# Mutating a minibinder against a Desulfurobacteriaceae phosphoesterase

Target phosphoesterase: MKIAVVSDSHDNLSKIEEFAKIVNSEDIDLVIHCGDFVSPFSIKLLLSKLKCDFIGVFGNNDGEVAGLLKISGGLLEKTPIYKEIDGKRFAIMHEPFFVDSLSKSADFDYILYGHTHKLDTRVINGCQIINPGELCGYLTGKSTFVILDTFQRFVEVRVL

Starting binder, 64 residues: LMDLVRELREILDSMNPRRYMVREARRMLGLIVNSNYTLAEKRRDLAFIIDIMKEERAEERANQ

Here is the predicted structure of the unmutated complex.
């Protein structure tokens, strides 16, 4: 199963549209967004363009929870969330809460987070940690996301 | 660019300024205008927001 992991889009509508075009042109089954969309326009744009399934969590800058929940059609969830996806155990969060301890617990195959705008693809105790960096590119000058493959067990950083 | 800025402002000025979507559209207008985005990107983003806010205005008027 191929998953595009993205985070911290911060209302960069142009990068959101570029991201969606790339995802739609490849065999991506699911987009996971680790938070900080910010406006309802970011969510509307992303969901209107994606052809695949979507999971998203609220970030620390997604403060209008009721409005964002309504606009997303209920697809945004409060962090952290734990899901089984393609037989793999996922922990999905925005702020990195106990990431090192969770990675060492042997309870998770993947830990996804955002917030720091900083790429992280570490493997700790067989657990793949992923921060996809920022989609917006405002802090680092690079707009990034990550493609992971749960079957081939690889991770690829993509730059826009 | 100023044609789309003026159009969006006219829409927003005709709506309840306390509505969530109106407040967010005003914030997005400022963000886009003040950005280092290309002209084409700014125009596309404003056009997208205008389309959404036209629907929001129609909904507001239907509820009055």
């Amino acid at each position: 199963m191929k998953i595009a992991v993205v985070s911290d889009s911060h209302d960069n509508l142009s990068k959101i549209e570029e991201f969606a075009k790339i995802v739609n042109s490849e065999d991506i089954d699911l987009v996971i967004h680790c938070g900080d969309f910010v406006s309802p326009f970011s969510i509307k744009l992303l969901l209107s363009k994606l052809k695949c399934d979507f999971i998203g969590v609220f970030g620390n800058n997604d403060g209008e929870v009721a409005g964002l929940l309504k606009i997303s059609g209920g697809l945004l969830e409060k962090t952290p969330i734990y899901k089984e996806i393609d037989g793999k155990r996922f922990a999905i969060m925005h702020e990195p809460f106990f990431v090192d301890s969770l990675s060492k617990s042997a309870d998770f195959d993947y830990i996804l987070y955002g917030h720091t705008h900083k790429l992280d693809t570490r493997v700790i105790n067989g657990c793949q940690i992923i921060n996809p960096g920022e989609l917006c590119g405002y802090l680092t000058g690079k707009s990034t996301f990550v493609i992971l493959d749960t079957f081939q067990r690889f991770v690829e950083v993509r730059v826009l | 660019l100023m044609d789309l800025v003026r159009e969006l402002r006219e829409i927003l000025d005709s709506m309840n300024p306390r509505r969530y979507m109106v407040r967010e559209a005003r914030r997005m207008l400022g963000l886009i205008v003040n950005s280092n985005y290309t002209l084409a990107e700014k125009r596309r983003d404003l056009a997208f927001i205008i389309d959404i806010m036209k629907e929001e205005r129609a909904e507001e008027r239907a509820n009055q």

The site on the target combined hydrophobic residues (L13, P40, F41, L45, I71) with polar and charged ones (D11, N12, S14, E17, K44, E64, K70). The binder faced it with its second and third helices and the loop between them.

All structures and binding outcomes here came from computation, with none measured in an experiment. Each variant was made from, and compared with, the parent sequence, meaning the best design up to that point.

## R27Q

With R27Q in place, predicted binding was weaker than for the parent sequence. R27, on binder helix 2, had formed a salt bridge with target D11. Glutamine, shorter and neutral, made no lasting contact, which suggested that this acidic spot favored a long, positive partner.

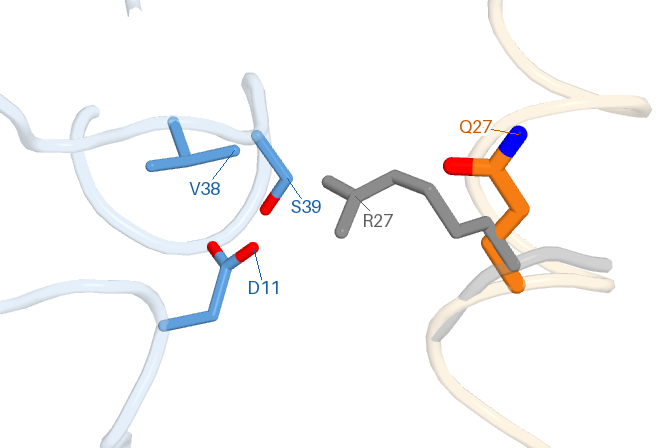
R27Q near target D11, V38 and S39, with the old side chain gray, the new one orange and the target's residues blue. Only one of the repeated predictions is pictured each time, with dashes for its possible hydrogen bonds; a bond that most other predictions lack is treated as absent in the text.

## I52F

Variant I52F showed a loss in computed affinity. I52, on binder helix 3, had rested against target F41 and K44. The phenylalanine variant could not be placed reliably, so crowding by the larger ring was only a possible explanation.

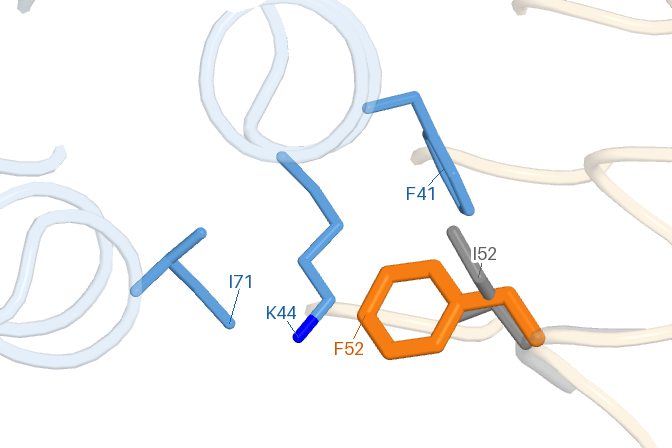
I52F with target F41, K44 and I71.

## I49V

In terms of predicted binding, I49V was a step backward. Both side chains touched target F41 from helix 3, but valine, one carbon smaller, may have filled the space less well. Elsewhere the binder gained some contacts, while its R44 came near the like-charged target K21.

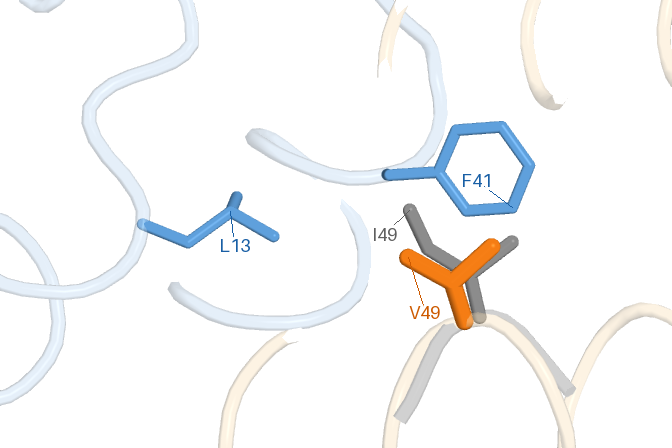
I49V with target L13 and F41.

## Y20E

Introducing Y20E brought a decline in modelled binding. Y20, on binder helix 2, had lain against target P40, E64 and G67. The variant's pose was uncertain, but replacing a broad ring with an acid near target E64 plausibly cost packing and added repulsion.

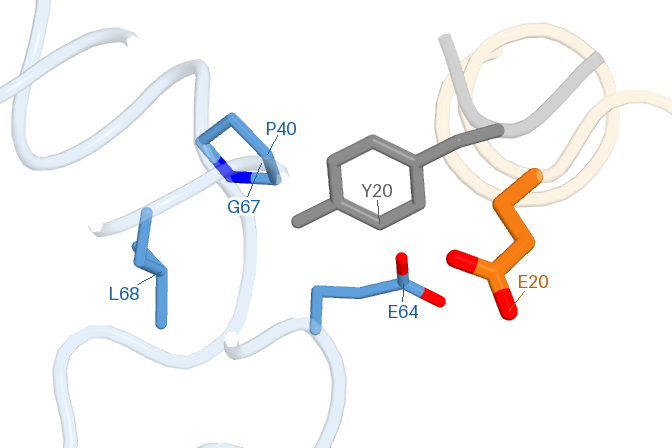
Y20E with target P40, E64, G67 and L68.

## E41S

E41S yielded a binder predicted to be about equivalent to the parent sequence. E41, on binder helix 3, had leaned on target S14, which serine only grazed. That contact seemed to contribute little here, and the mutation was not kept.

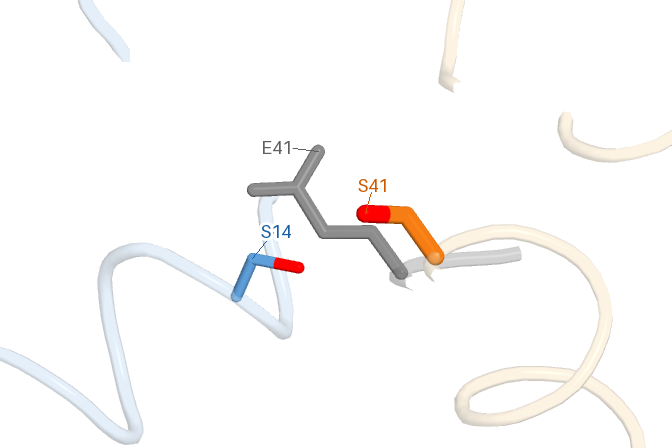
E41S beside target S14.

## R27H

With R27H in place, binding was predicted to weaken. Histidine, like glutamine, lost the salt bridge to target D11 and found no stable substitute. It is short and mostly uncharged at neutral pH, so this again pointed to arginine's reach and charge.

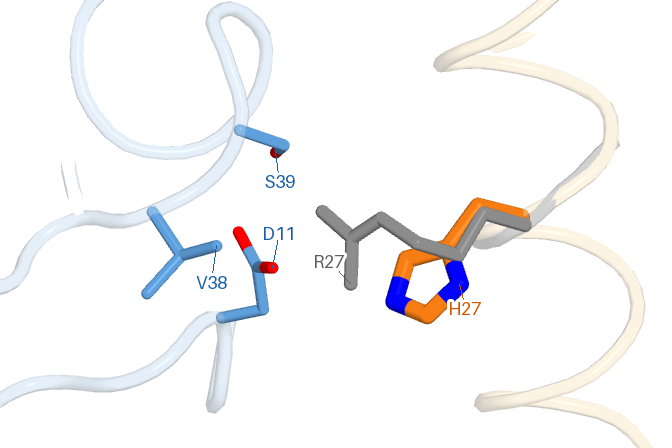
R27H with target D11, V38 and S39.

## M21F and R23K

The variant carrying M21F and R23K lost computed affinity. On binder helix 2, F21 touched the same target residues as methionine had: P40, F41 and I71. K23 gave up arginine's faint contact with target E64. The contacts offered no clear explanation, and neither mutation could be blamed alone.

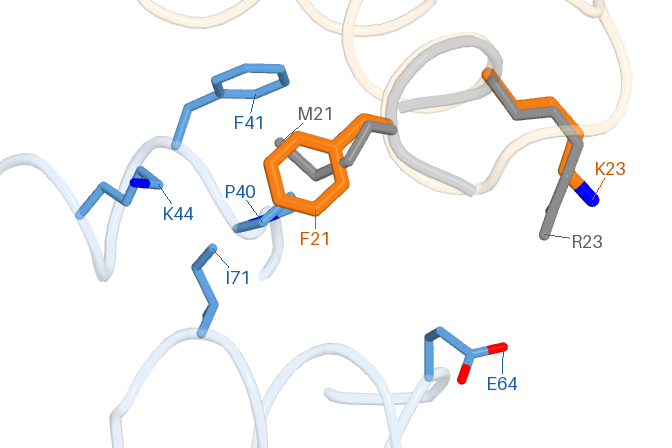
M21F and R23K with target P40, F41, K44, E64 and I71.

## E41P

For predicted binding, E41P was an improvement, and it entered the parent sequence. Proline only brushed target S14, but other contacts shifted. Binder E24 reached target F41, and binder Y37 gained packing on target S14 while trading its hydrogen bond to target Y138 for one to N12. Proline restricts the backbone, so it may have helped indirectly by repositioning the nearby loop.

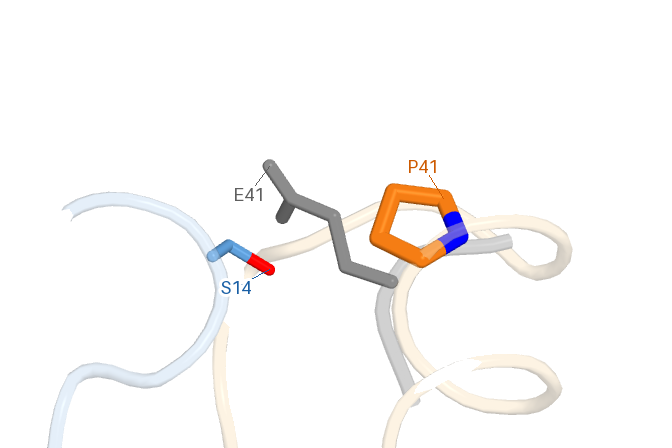
E41P beside target S14.

## F48M

Introducing F48M caused a steep decline in modelled binding. F48, on binder helix 3, had packed against target F41, K44 and L45. Methionine kept L45 but shifted toward target L13, S14 and E17. Despite some new contacts elsewhere, binder R27 lost its salt bridge and binder M28 left target L13. The rigid ring may have helped seat the whole interface.

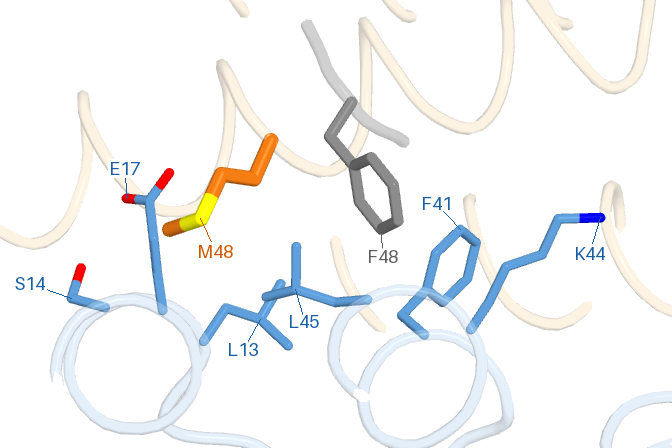
M48 replacing F48 near target L13, S14, E17, F41, K44 and L45.

## Y37R

Y37R yielded a binder predicted to be looser. From the binder's loop, tyrosine had hydrogen-bonded to target N12 and packed against N12 and S14, whereas arginine hardly reached either. A new salt bridge between binder R23 and target E64 evidently did not compensate. This polar edge seemed better served by a flat ring bearing a hydroxyl.

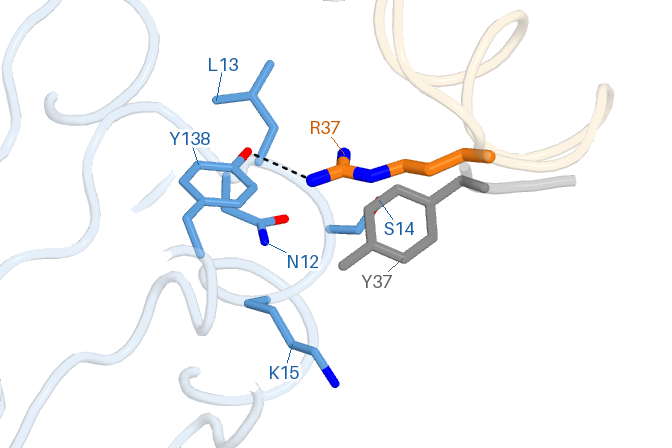
Y37R with target N12, L13, S14, K15 and Y138.

## A25V and L31Q

With A25V and L31Q in place, predicted binding was far weaker. On binder helix 2, A25 had sat against target F41 and L31 against target D11. No trustworthy pose emerged for the variant. Valine might have crowded F41, or glutamine might have weakened leucine's packing, but the two effects were not separated.

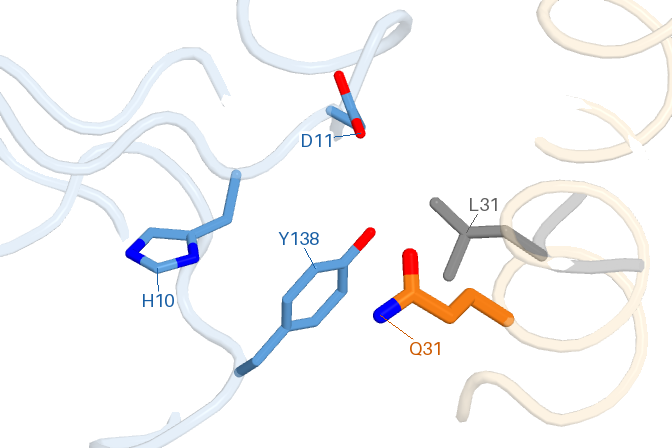
L31Q with target H10, D11 and Y138.

## E24K

Variant E24K showed a large loss in computed affinity. On binder helix 2, lysine retained glutamate's packing against target P40 and F41. It even formed a salt bridge with target E64, as did binder R23. These contacts did not explain the loss, and showed that added charge pairs need not improve a design.

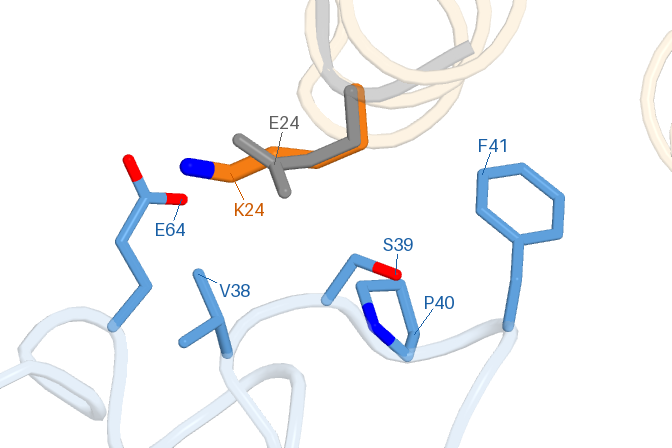
E24K with target V38, S39, P40, F41 and E64.

## Y20V and F48H

In predicted binding, the pair Y20V and F48H was a long step backward. Binder Y20 had covered target P40, E64 and G67, and binder F48 had met target F41, K44 and L45. The variant's placement was unreliable. Shrinking one ring and making the other polar probably eroded packing, consistent with earlier mutations at both positions, though their shares were unknown.

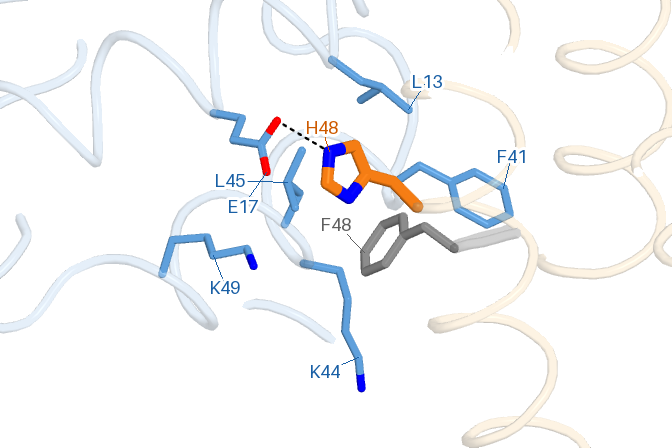
F48H with target L13, E17, F41, K44, L45 and K49.

## M53F

Introducing M53F led to a sharp decline in modelled binding. M53, on binder helix 3, had touched target F41, and the variant gave no dependable pose. As at binder position 52, a rigid ring may not have fitted beside F41.

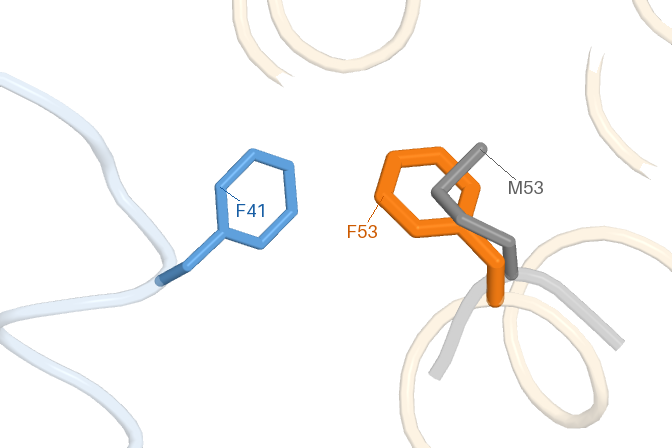
M53F beside target F41.

## L12A and P41E

L12A and P41E together yielded a looser binder in the prediction. Position 12, on binder helix 1, had no persistent target contact with either side chain, and position 41 only grazed target S14 with either. Binder Y37 returned to target Y138 and left S14, while binder E24 left target F41, largely undoing the shifts seen with proline. Alanine might also have weakened the binder's fold, so the cause remained open.

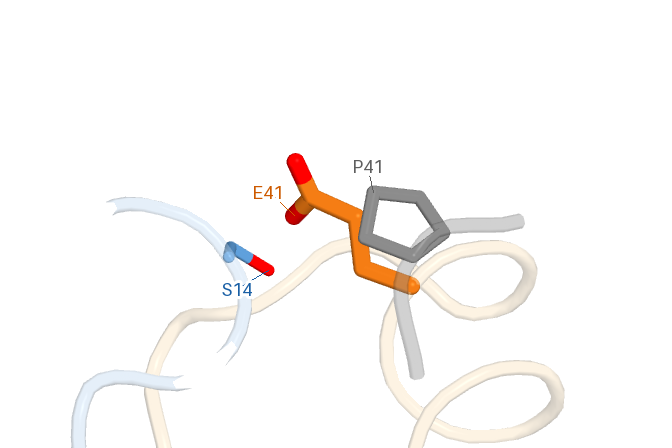
P41E beside target S14.

## D45F

With D45F in place, predicted binding was stronger, and the mutation was carried forward. D45, on binder helix 3, had touched target L13 and hydrogen-bonded to S14, but lay near the like-charged E17. Phenylalanine packed against all three and target L45. Removing repulsion and covering two leucines probably outweighed the lost hydrogen bond.

Elsewhere, binder I32 reached target L13, binder Y37 moved from target N12 to hydrogen-bond with the L13 backbone, and binder E59 paired with target K70.

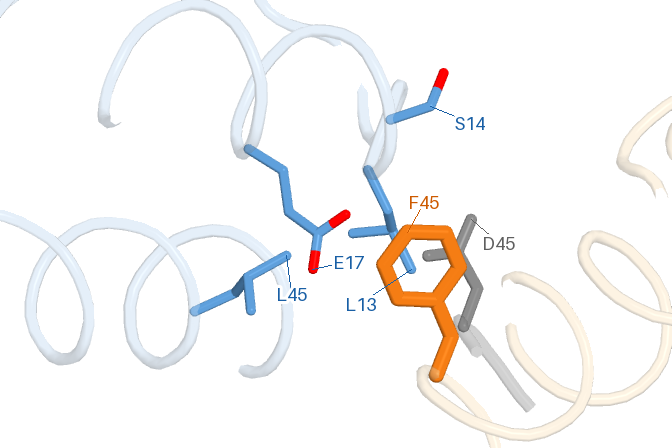
D45F with target L13, S14, E17 and L45.

## E24A

Variant E24A lost computed affinity. Alanine still touched target P40 and F41, so the contacts again gave no clear reason. Since lysine had also fared poorly, glutamate's negative charge may have mattered, perhaps by stabilizing the binder's own arginine-rich helix 2.

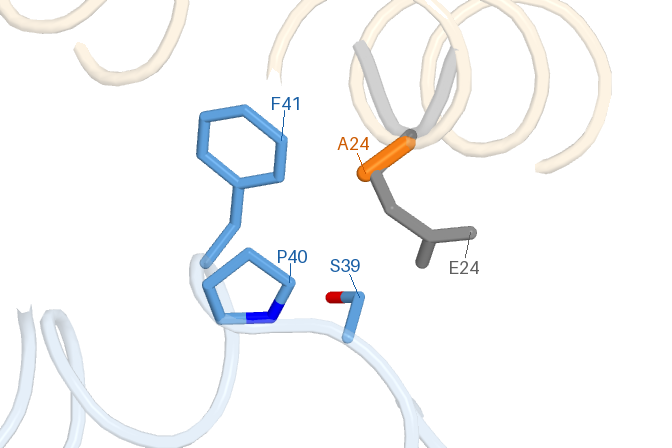
E24A with target S39, P40 and F41.

## V33L

For predicted binding, V33L was neither a gain nor a loss. Neither side chain at this helix 2 position made a sustained contact with the target, which probably explained why the conservative swap mattered little. Valine stayed.

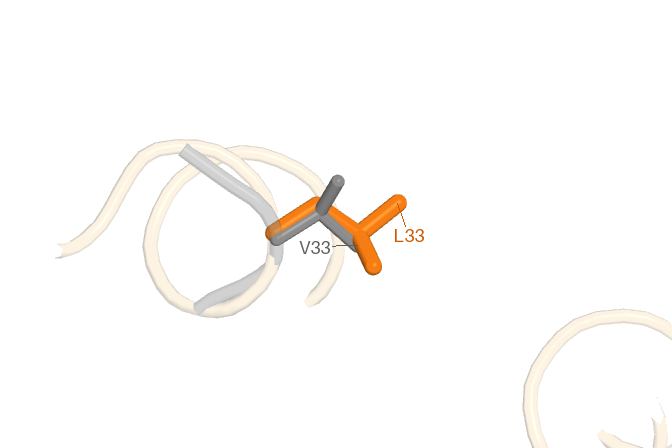
V33L, with no target residue close enough to be drawn.

## R23K and P41E

Introducing R23K and P41E improved modelled binding, and both were kept. Binder position 23 had no regular target contact before or after. P41 had by now lost touch with the target, whereas E41 hydrogen-bonded to target S14, although it lay near the like-charged E17. Binder Y37 also gained packing against target L13.

Each mutation had earlier appeared in an unfavorable pair. The different partners, or the presence of binder F45, may have changed their effects, and neither could be credited alone.

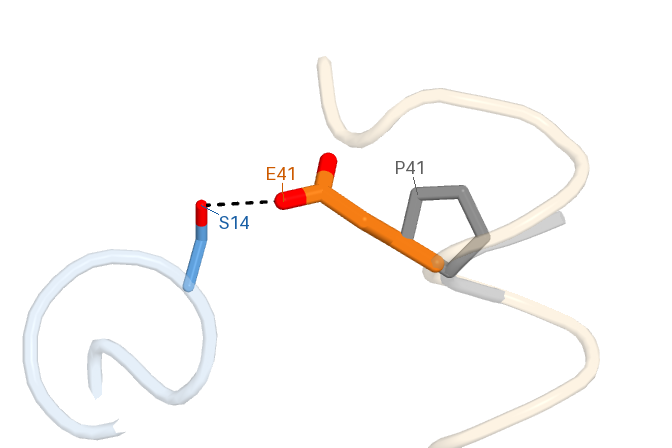
P41E beside target S14.

## The final sequence

The best design overall was this last variant: LMDLVRELREILDSMNPRRYMVKEARRMLGLIVNSNYTLAEKRRFLAFIIDIMKEERAEERANQ

It was predicted to bind far better than the starting binder, with a confidently modelled interface. Because position 41 had returned to glutamate, only R23K and D45F distinguished it from the start.

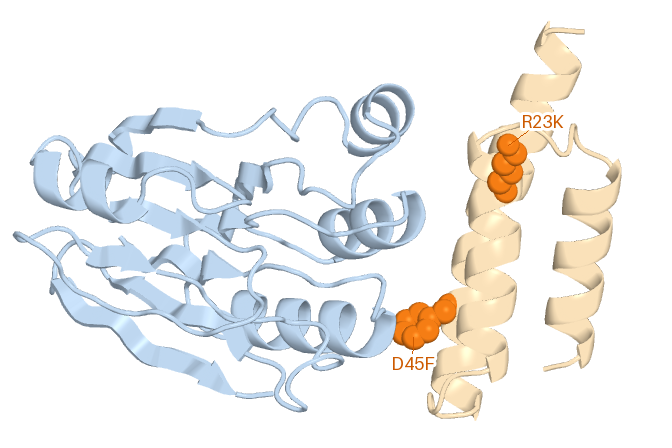
The final complex, with the target pale blue, the binder pale orange and the side chains that differ from the start as orange spheres.

## What this target wants from a binder

The predictions favored a close hydrophobic fit around target F41, supplied by binder M21, A25, M28, I49, I52 and M53. Phenylalanine was disfavored at 52 and 53, as was the smaller valine at 49. Aromatic rings were favored on either side: binder Y20 over target P40, E64 and G67, binder F48 against target K44 and L45, and binder F45 across target L13 and L45. At position 45, phenylalanine was preferred to an acid facing target E17.

Around this core, the predictions favored arginine at binder 27 to pair with target D11, tyrosine at 37 beside target L13 and S14, and glutamate at 24 beside target P40 and F41. Salt bridges from binder R44 to target E17 and binder E59 to target K70 were also present, though never tested by mutation. Binder position 41 accepted several side chains, with the preference apparently depending on the rest of the sequence.

The changes to avoid, by these predictions, were giving up the aromatic rings, adding bulk beside target F41, neutralizing binder position 27 and reversing the charge at binder position 24.